# Recognition of a Labilibaculum sigma factor sensor by a helical minibinder

The target was a protein from Labilibaculum annotated as a sensor of an ECF-type sigma factor, possibly just one domain of it.

Target sequence: MKQILIILTLVIAFSHSSTAQERGHGMHDHMSEKFAAQKISFITQKLELTPDEAQVFWPLYNELEKKKSENREQAKILFRKLRSSSEGLSDKELGVLSDELIEIKLQDANLQKEYHLKFKKVLSAKKILTLYHTEKQFQSMLLKQIKERGRHQHDEQE

Starting 64-residue binder: MSELFKEIKKYLSPDVVDFFMYLYFVKGVSEEEIKELFELYIKNPEEGDSELLELLVFLATNYE

Computed backbone of the complex, before any changes:
Amino acid sequence: MKQILIILTLVIAFSHSSTAQERGHGMHDHMSEKFAAQKISFITQKLELTPDEAQVFWPLYNELEKKKSENREQAKILFRKLRSSSEGLSDKELGVLSDELIEIKLQDANLQKEYHLKFKKVLSAKKILTLYHTEKQFQSMLLKQIKERGRHQHDEQE
Amino acid sequence: MSELFKEIKKYLSPDVVDFFMYLYFVKGVSEEEIKELFELYIKNPEEGDSELLELLVFLATNYE
């Protein structure tokens, strides 16, 4: 239930709000790179990664993120099927889709377990637990940012 | 399908709806949280869909 305000920066987005010069925002890759860079910096700092640790850790972490992205794209196909049926799906079709949904959640959990075992070969247990805590912190910061942006707009309207 | 998602479908592009469904069904974000995010998204049309959409997409990829 905690939609937590994260205030960070739309300062970056507001620097780019001279982005009056933007042109259509089909450049998701560019904005995603900025947020990914923030995440990398935050994790590196919080874990106090040595250069040797970083050289082995980041390829593993990036590989995990790519596989999680592939799982997310698979889930979008499922949701497209659910969304696009204007007359509703039969109970049999819904049963199939419900099975697929559970398999996607299981795949995500198994992926995390696989990479947890790989992280144990690179990082101390303390740094691994710090990583998972840090990921929750970053998520909380993003949620706060989204909510603060909405509150700021609401308050300025009069 | 819940009444919230039927309402969301009326206002938001398919890609945004799919990200809300991903947050709800896969990441376990509560219906109350989804409603709050939906309200913020609708209340900020001047921001441009793509900036808020990018934050939602990044949240979906990083929500644990």

The site lay on target helices and included two hydrophobic patches. One, around Phe79 and Ile104, faced the binder's second helix; the other, around Phe35, Leu142 and Ile146, faced its fourth. Basic target residues, including Arg72, Arg83 and Arg149, bordered them. All structures and binding changes described here were computed, not measured.

1. The binder was modified through E64Q, and its predicted affinity held steady. At the binder's C-terminus, Glu64 had formed a salt bridge with the target's Lys68. Neutral Gln64 lost this but kept a backbone hydrogen bond to target Gln139, suggesting that the charge contributed little. The starting design remained the current lead.

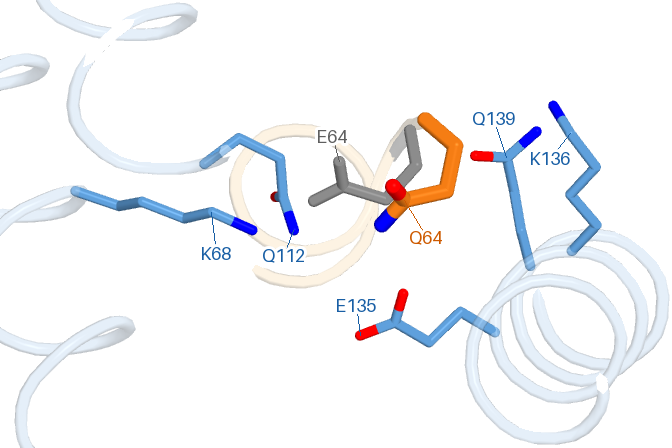
E64Q near target Lys68, Glu135, Lys136 and Gln139, with the old side chain gray, the new one orange and target residues blue. Only one of the repeated predictions is pictured each time, with dashes for its possible hydrogen bonds; the description keeps to bonds found in a majority of the models.

2. The expected effect of E51W on affinity was negligible. In the binder's fourth helix, Trp51 gave up a salt bridge to the target's Arg149 and instead lay against Met31, Arg149 and Gln153. The added surface may have just offset the lost ion pair. The mutation was not kept.

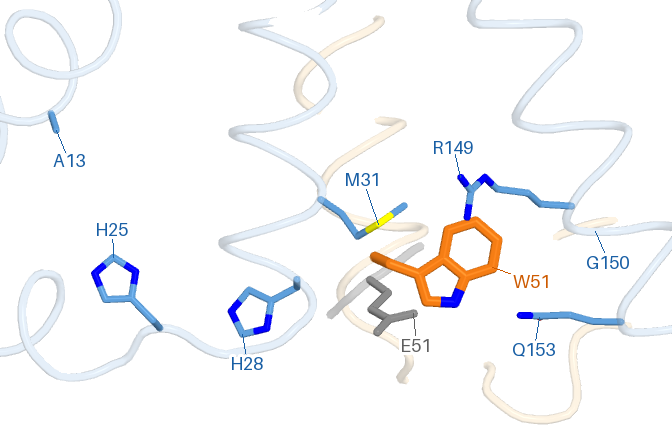
E51W near target Met31, Arg149 and Gln153.

3. The E64V variant was set against the current lead, and its predicted binding was indistinguishable. Like glutamine, valine lost the salt bridge to target Lys68 and preserved the backbone bond to Gln139, an interaction that needs no particular side chain. The lead was unchanged.

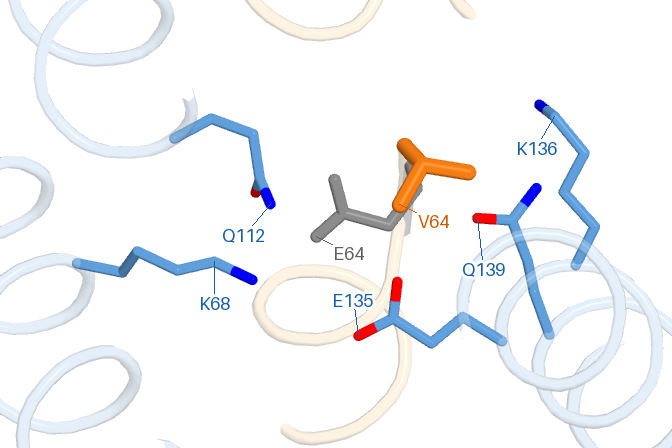
E64V near target Lys68, Lys136 and Gln139.

4. When M21Y+V26D was modeled, the complex was greatly destabilized, and the binder could not be placed reliably. In its second helix, Met21 had touched the target's Phe79 and Leu82, and Val26 had touched Phe79 and Ile104. A rigid ring or a buried charge could each have disrupted this nonpolar patch, but the two were not separated. Both were discarded.

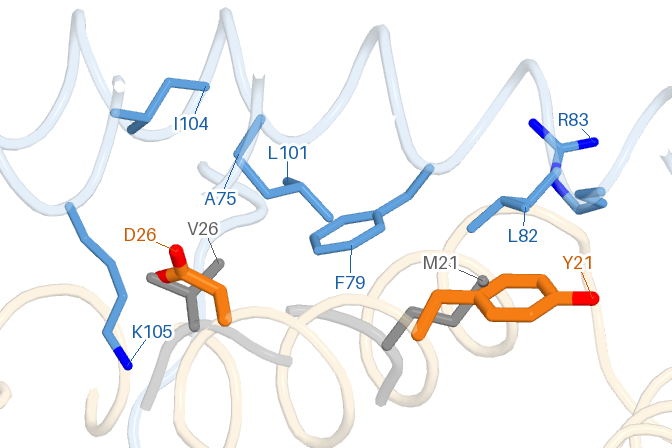
M21Y+V26D near target Phe79, Leu82 and Ile104.

5. With K27R+E54M+L55D, binding was predicted to be comparable. The binder's Arg27 preserved a salt bridge to target Asp108, and Met54 kept contact with Met31 but not His28. Binder Asp55 still touched target Phe35 and Ile146 and also paired with Arg149, which may have compensated for placing a charge beside nonpolar groups. None was retained.

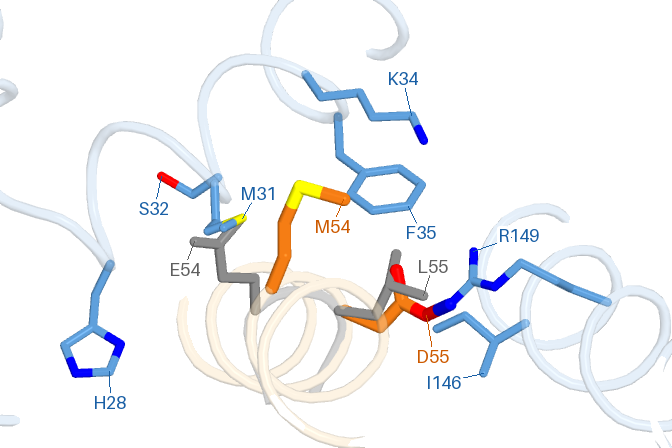
E54M+L55D near target His28, Met31, Phe35, Ile146 and Arg149.

6. The D18E+Y63W mutations raised the predicted affinity. Binder Asp18 had paired only with target Arg83, whereas Glu18, one methylene longer, bridged both Arg80 and Arg83 and lay against Phe79. Near the binder's C-terminus, Trp63 added target Leu143 to the existing Gln139 contact. Either gain could have mattered, and the pair became the current lead.

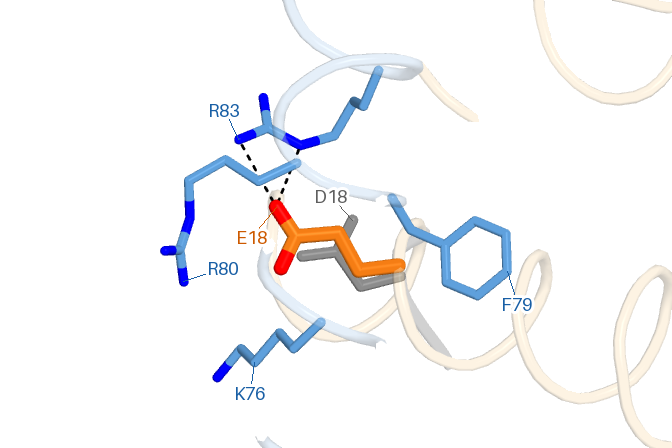
D18E near target Phe79, Arg80 and Arg83.

7. No effect on affinity was expected from E47N. Glu47, in a binder loop, had only grazed the target's Gln153, and Asn47 made no persistent contact, so there was apparently little to lose. The lead stayed as it was.

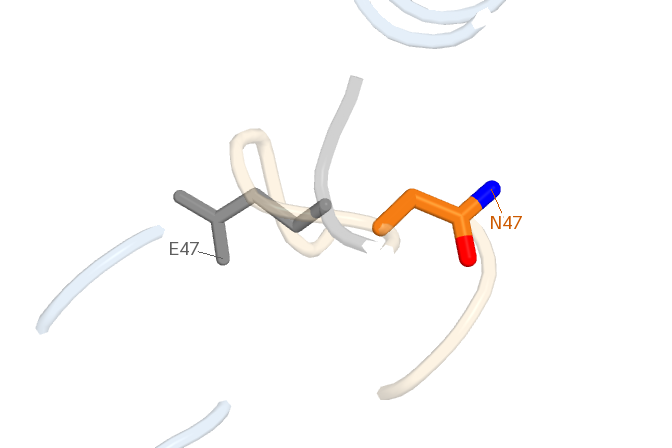
E47N, with the old binder laid onto the new pose and no target residue close enough to draw.

8. The K9E+E51W+L55A+E64V variant was compared with the current lead, and its predicted binding was superior. Glu9, in the binder's first helix, replaced a like charge beside target Arg83 with a salt bridge. Binder Trp51 now contacted target Met31, Phe35, Leu142, Gln145, Ile146 and Arg149, far more than in variant 2. Perhaps the smaller Ala55, still touching Phe35 and Ile146, had made room for the ring. Binder Val64 kept the backbone bond to target Gln139. No mutation could be credited alone, and all four were carried forward.

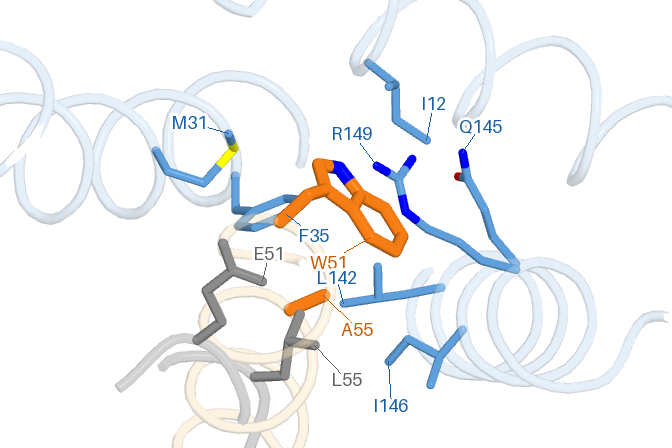
E51W+L55A near target Met31, Phe35, Leu142, Ile146 and Arg149, with the old binder laid onto the new pose.

9. When E47N+L59I+T61E was modeled, the complex was stabilized and the binder shifted. In its fourth helix, Ile59 kept target Leu143, exchanged Ile146 for Leu142, and gained a backbone hydrogen bond to Gln139. Binder Glu61 replaced a backbone bond to target Arg72 with a salt bridge and touched Lys68, though it also approached the like-charged Asp108. Binder Asn47 again made no lasting contact, so the other two mutations were the likelier contributors. This variant became the lead.

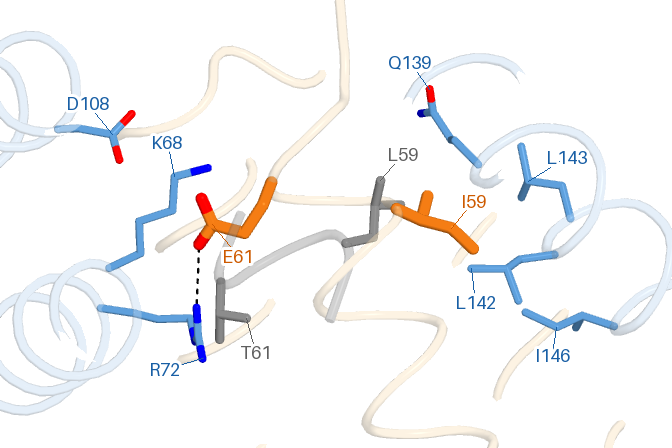
L59I+T61E near target Lys68, Arg72, Asp108, Gln139, Leu142 and Leu143, with the old binder laid onto the new pose.

10. With E18Q+A55I+I59V+N62H, binding was expected to be much poorer. The binder's Gln18 lost the salt bridges to target Arg80 and Arg83. Its bulkier Ile55 left target Phe35 and Leu142 for Ile146, its shorter Val59 hardly reached the patch, and its His62 lost a backbone bond to target Lys136. With both binding helices affected and the pose shifted, no single cause could be assigned. The variant was dropped.

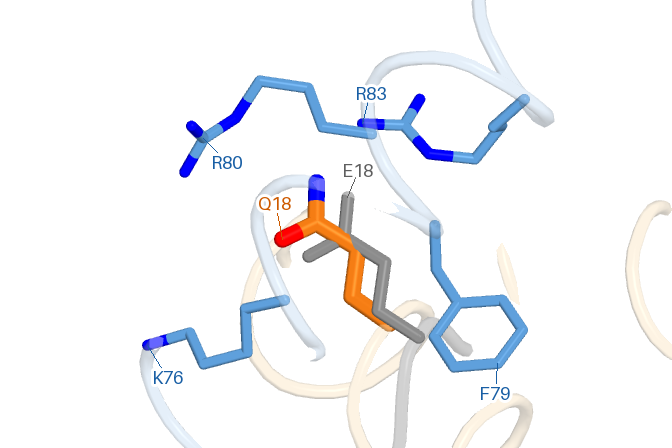
E18Q near target Phe79, Arg80 and Arg83.

11. The binder was altered through L56V, and its predicted affinity fell. Val56, in the fourth helix, touched target Ile146 more firmly than leucine had, so the local contact did not explain the loss. The binder shifted, however, and its Met21 and Leu40 lost target Arg83 and Lys147, respectively. Valine's weaker helix propensity may have contributed. Leu56 was kept.

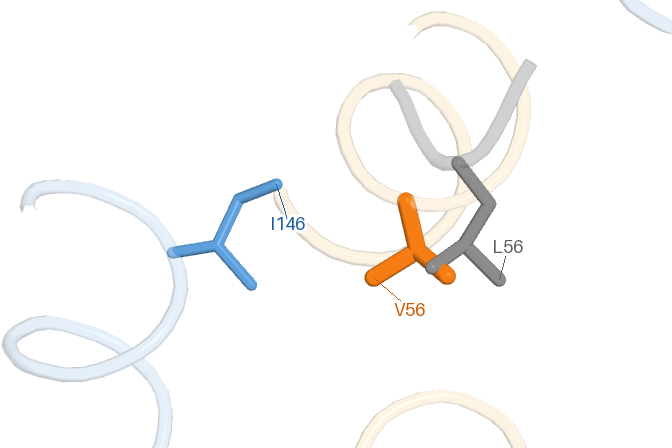
L56V near target Ile146, with the old binder laid onto the new pose.

12. The predicted effect of L37F+L40Q+I59Y on affinity was detrimental. In the binder's third helix, Phe37 made firmer contact with target Leu143, but polar Gln40 lost Lys147. Binder Tyr59 lost target Leu142, and farther away the salt bridge from binder Glu9 to Arg83 disappeared. These losses may have outweighed the new contacts, and the lead stood.

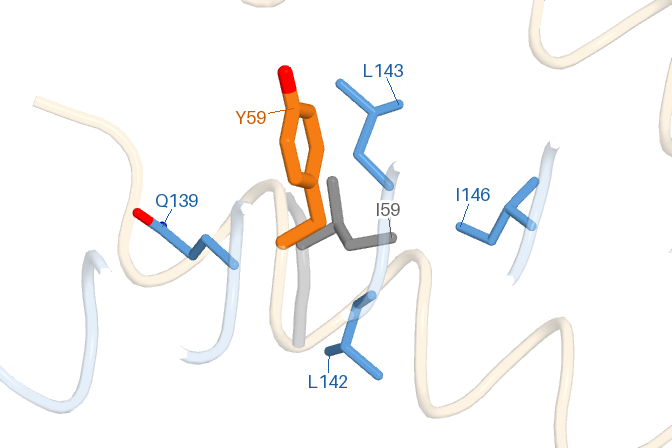
I59Y near target Gln139, Leu142 and Leu143.

13. Set against the current lead, the M21P+L52K+A55V+N62R variant was far inferior in predicted binding. Binder Pro21 lost target Arg83 and probably strained the second helix, since proline lacks a backbone amide hydrogen. Binder Lys52 lost target Ile146, while Val55 kept alanine's contacts. Binder Arg62 paired with target Glu65 and Glu135 but sat near the like-charged Lys68. The new salt bridges did not rescue the combination, which was set aside.

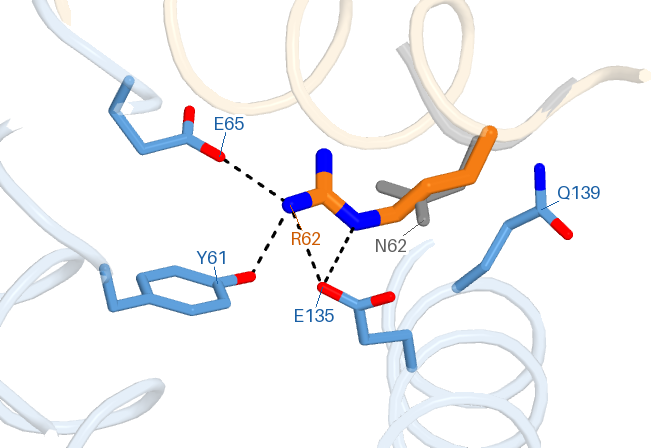
N62R near target Tyr61, Glu65 and Glu135.

14. When F19Y+P45N+I59Y was modeled, the complex was destabilized. Binder Tyr19 added a hydrogen bond to target His28, but loop residue Asn45 lost proline's contact with Gln153, and Tyr59 lost the backbone bond to Gln139. The pose shifted, and binder Ser50 lost its bonds to target Ser32. As in variant 12, tyrosine may have fitted poorly at position 59, though it was never tested alone. Nothing was adopted.

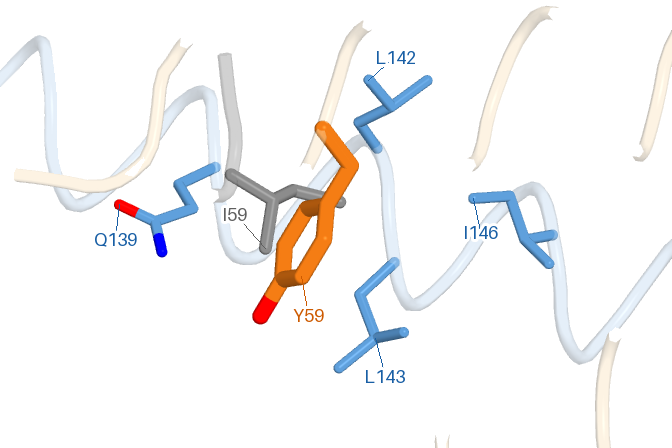
I59Y near target Gln139, Leu142 and Leu143.

15. With S50E, binding was likely to be comparable. Ser50, early in the binder's fourth helix, had hydrogen-bonded to target Asp29 and Ser32, whereas Glu50 merely rested against Ser32. Those bonds seemed dispensable, perhaps because water could replace them. Serine was retained.

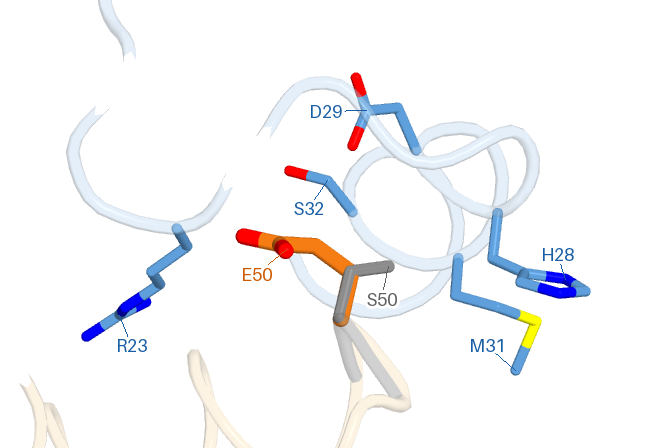
S50E near target Asp29 and Ser32.

16. The binder was changed through F19L, and its predicted affinity rose. Leu19, in the second helix, touched target Arg72 just as phenylalanine had, leaving no direct explanation. The smaller side chain may have let the binder settle differently: its Phe25 gained contact with target Leu101 and its Asn62 bonded to Lys68, although other contacts were lost. This became the lead.

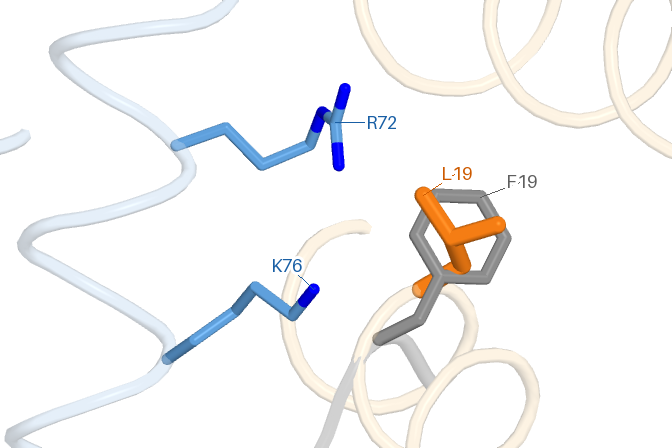
F19L near target Arg72 and Lys76.

17. The expected effect of L52S on affinity was beneficial. In the binder's fourth helix, Ser52 traded leucine's contact with target Ile146 for a hydrogen bond to Arg149. A small hydroxyl group probably suited this basic edge of the patch, where the lysine of variant 13 had found no partner. The mutation was carried forward.

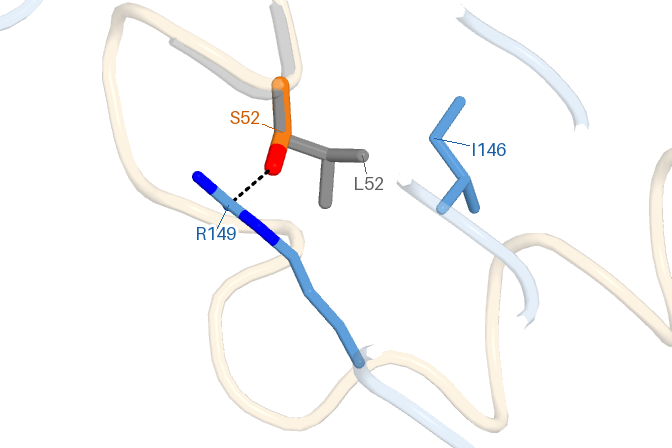
L52S near target Ile146 and Arg149.

18. The Y24H+N44A variant was weighed against the current lead, and its predicted binding was indistinguishable. Binder position 24 made no consistent target contact with either residue, and Ala44, in a loop, lost asparagine's contact with target Arg149. The pose shifted without net benefit, suggesting that neither side chain was essential. Neither mutation was kept.

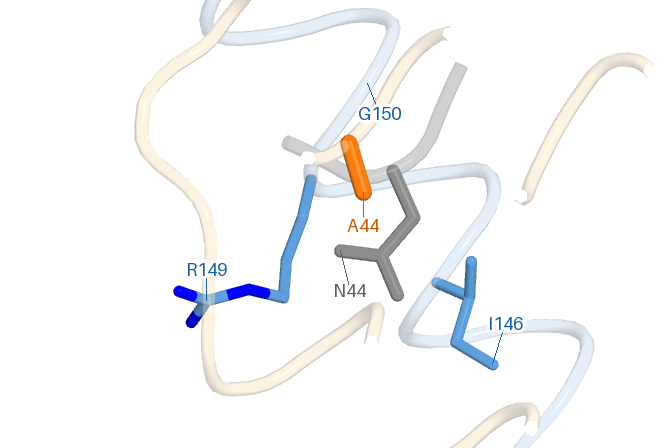
N44A near target Ile146, Arg149 and Gly150.

Variant 17 was the best design overall, with a confidently modeled interface and far better predicted binding than the start. It carried K9E+D18E+F19L+E47N+E51W+L52S+L55A+L59I+T61E+Y63W+E64V.

Final sequence: MSELFKEIEKYLSPDVVELFMYLYFVKGVSEEEIKELFELYIKNPENGDSWSLEALVFIAENWV

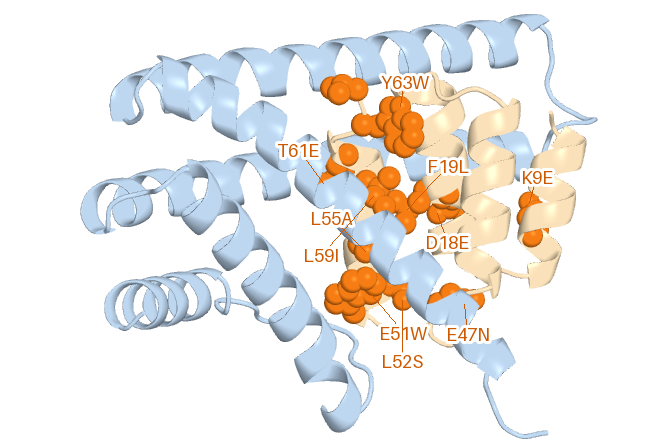
The final complex, with the target pale blue, the binder pale orange and side chains that differ from the start as orange spheres.

The predictions favored a binder that covered both hydrophobic patches. Its Met21, Tyr22 and Phe25 surrounded target Phe79, with Val26 against Ile104. At the patch around target Phe35 and Leu142, the favored arrangement combined large aromatics at binder positions 51 and 58, a small residue at 55 and isoleucine at 59.

Around the rim, the models favored partners for the target's arginines: binder Glu9 and Glu18 for Arg83, Glu18 also for Arg80, Glu61 for Arg72, and Ser52 for Arg149. Leucine was preferred to phenylalanine at binder position 19, while positions 47, 50 and 64 tolerated the changes tried. Only F19L and L52S were predicted to help as single mutations.

The predictions argued against valine at binder position 56. On the weaker evidence of combined mutations, they also disfavored removing the charge at 18, tyrosine or proline at 21, aspartate at 26, tyrosine or valine at 59, and histidine or arginine at 62.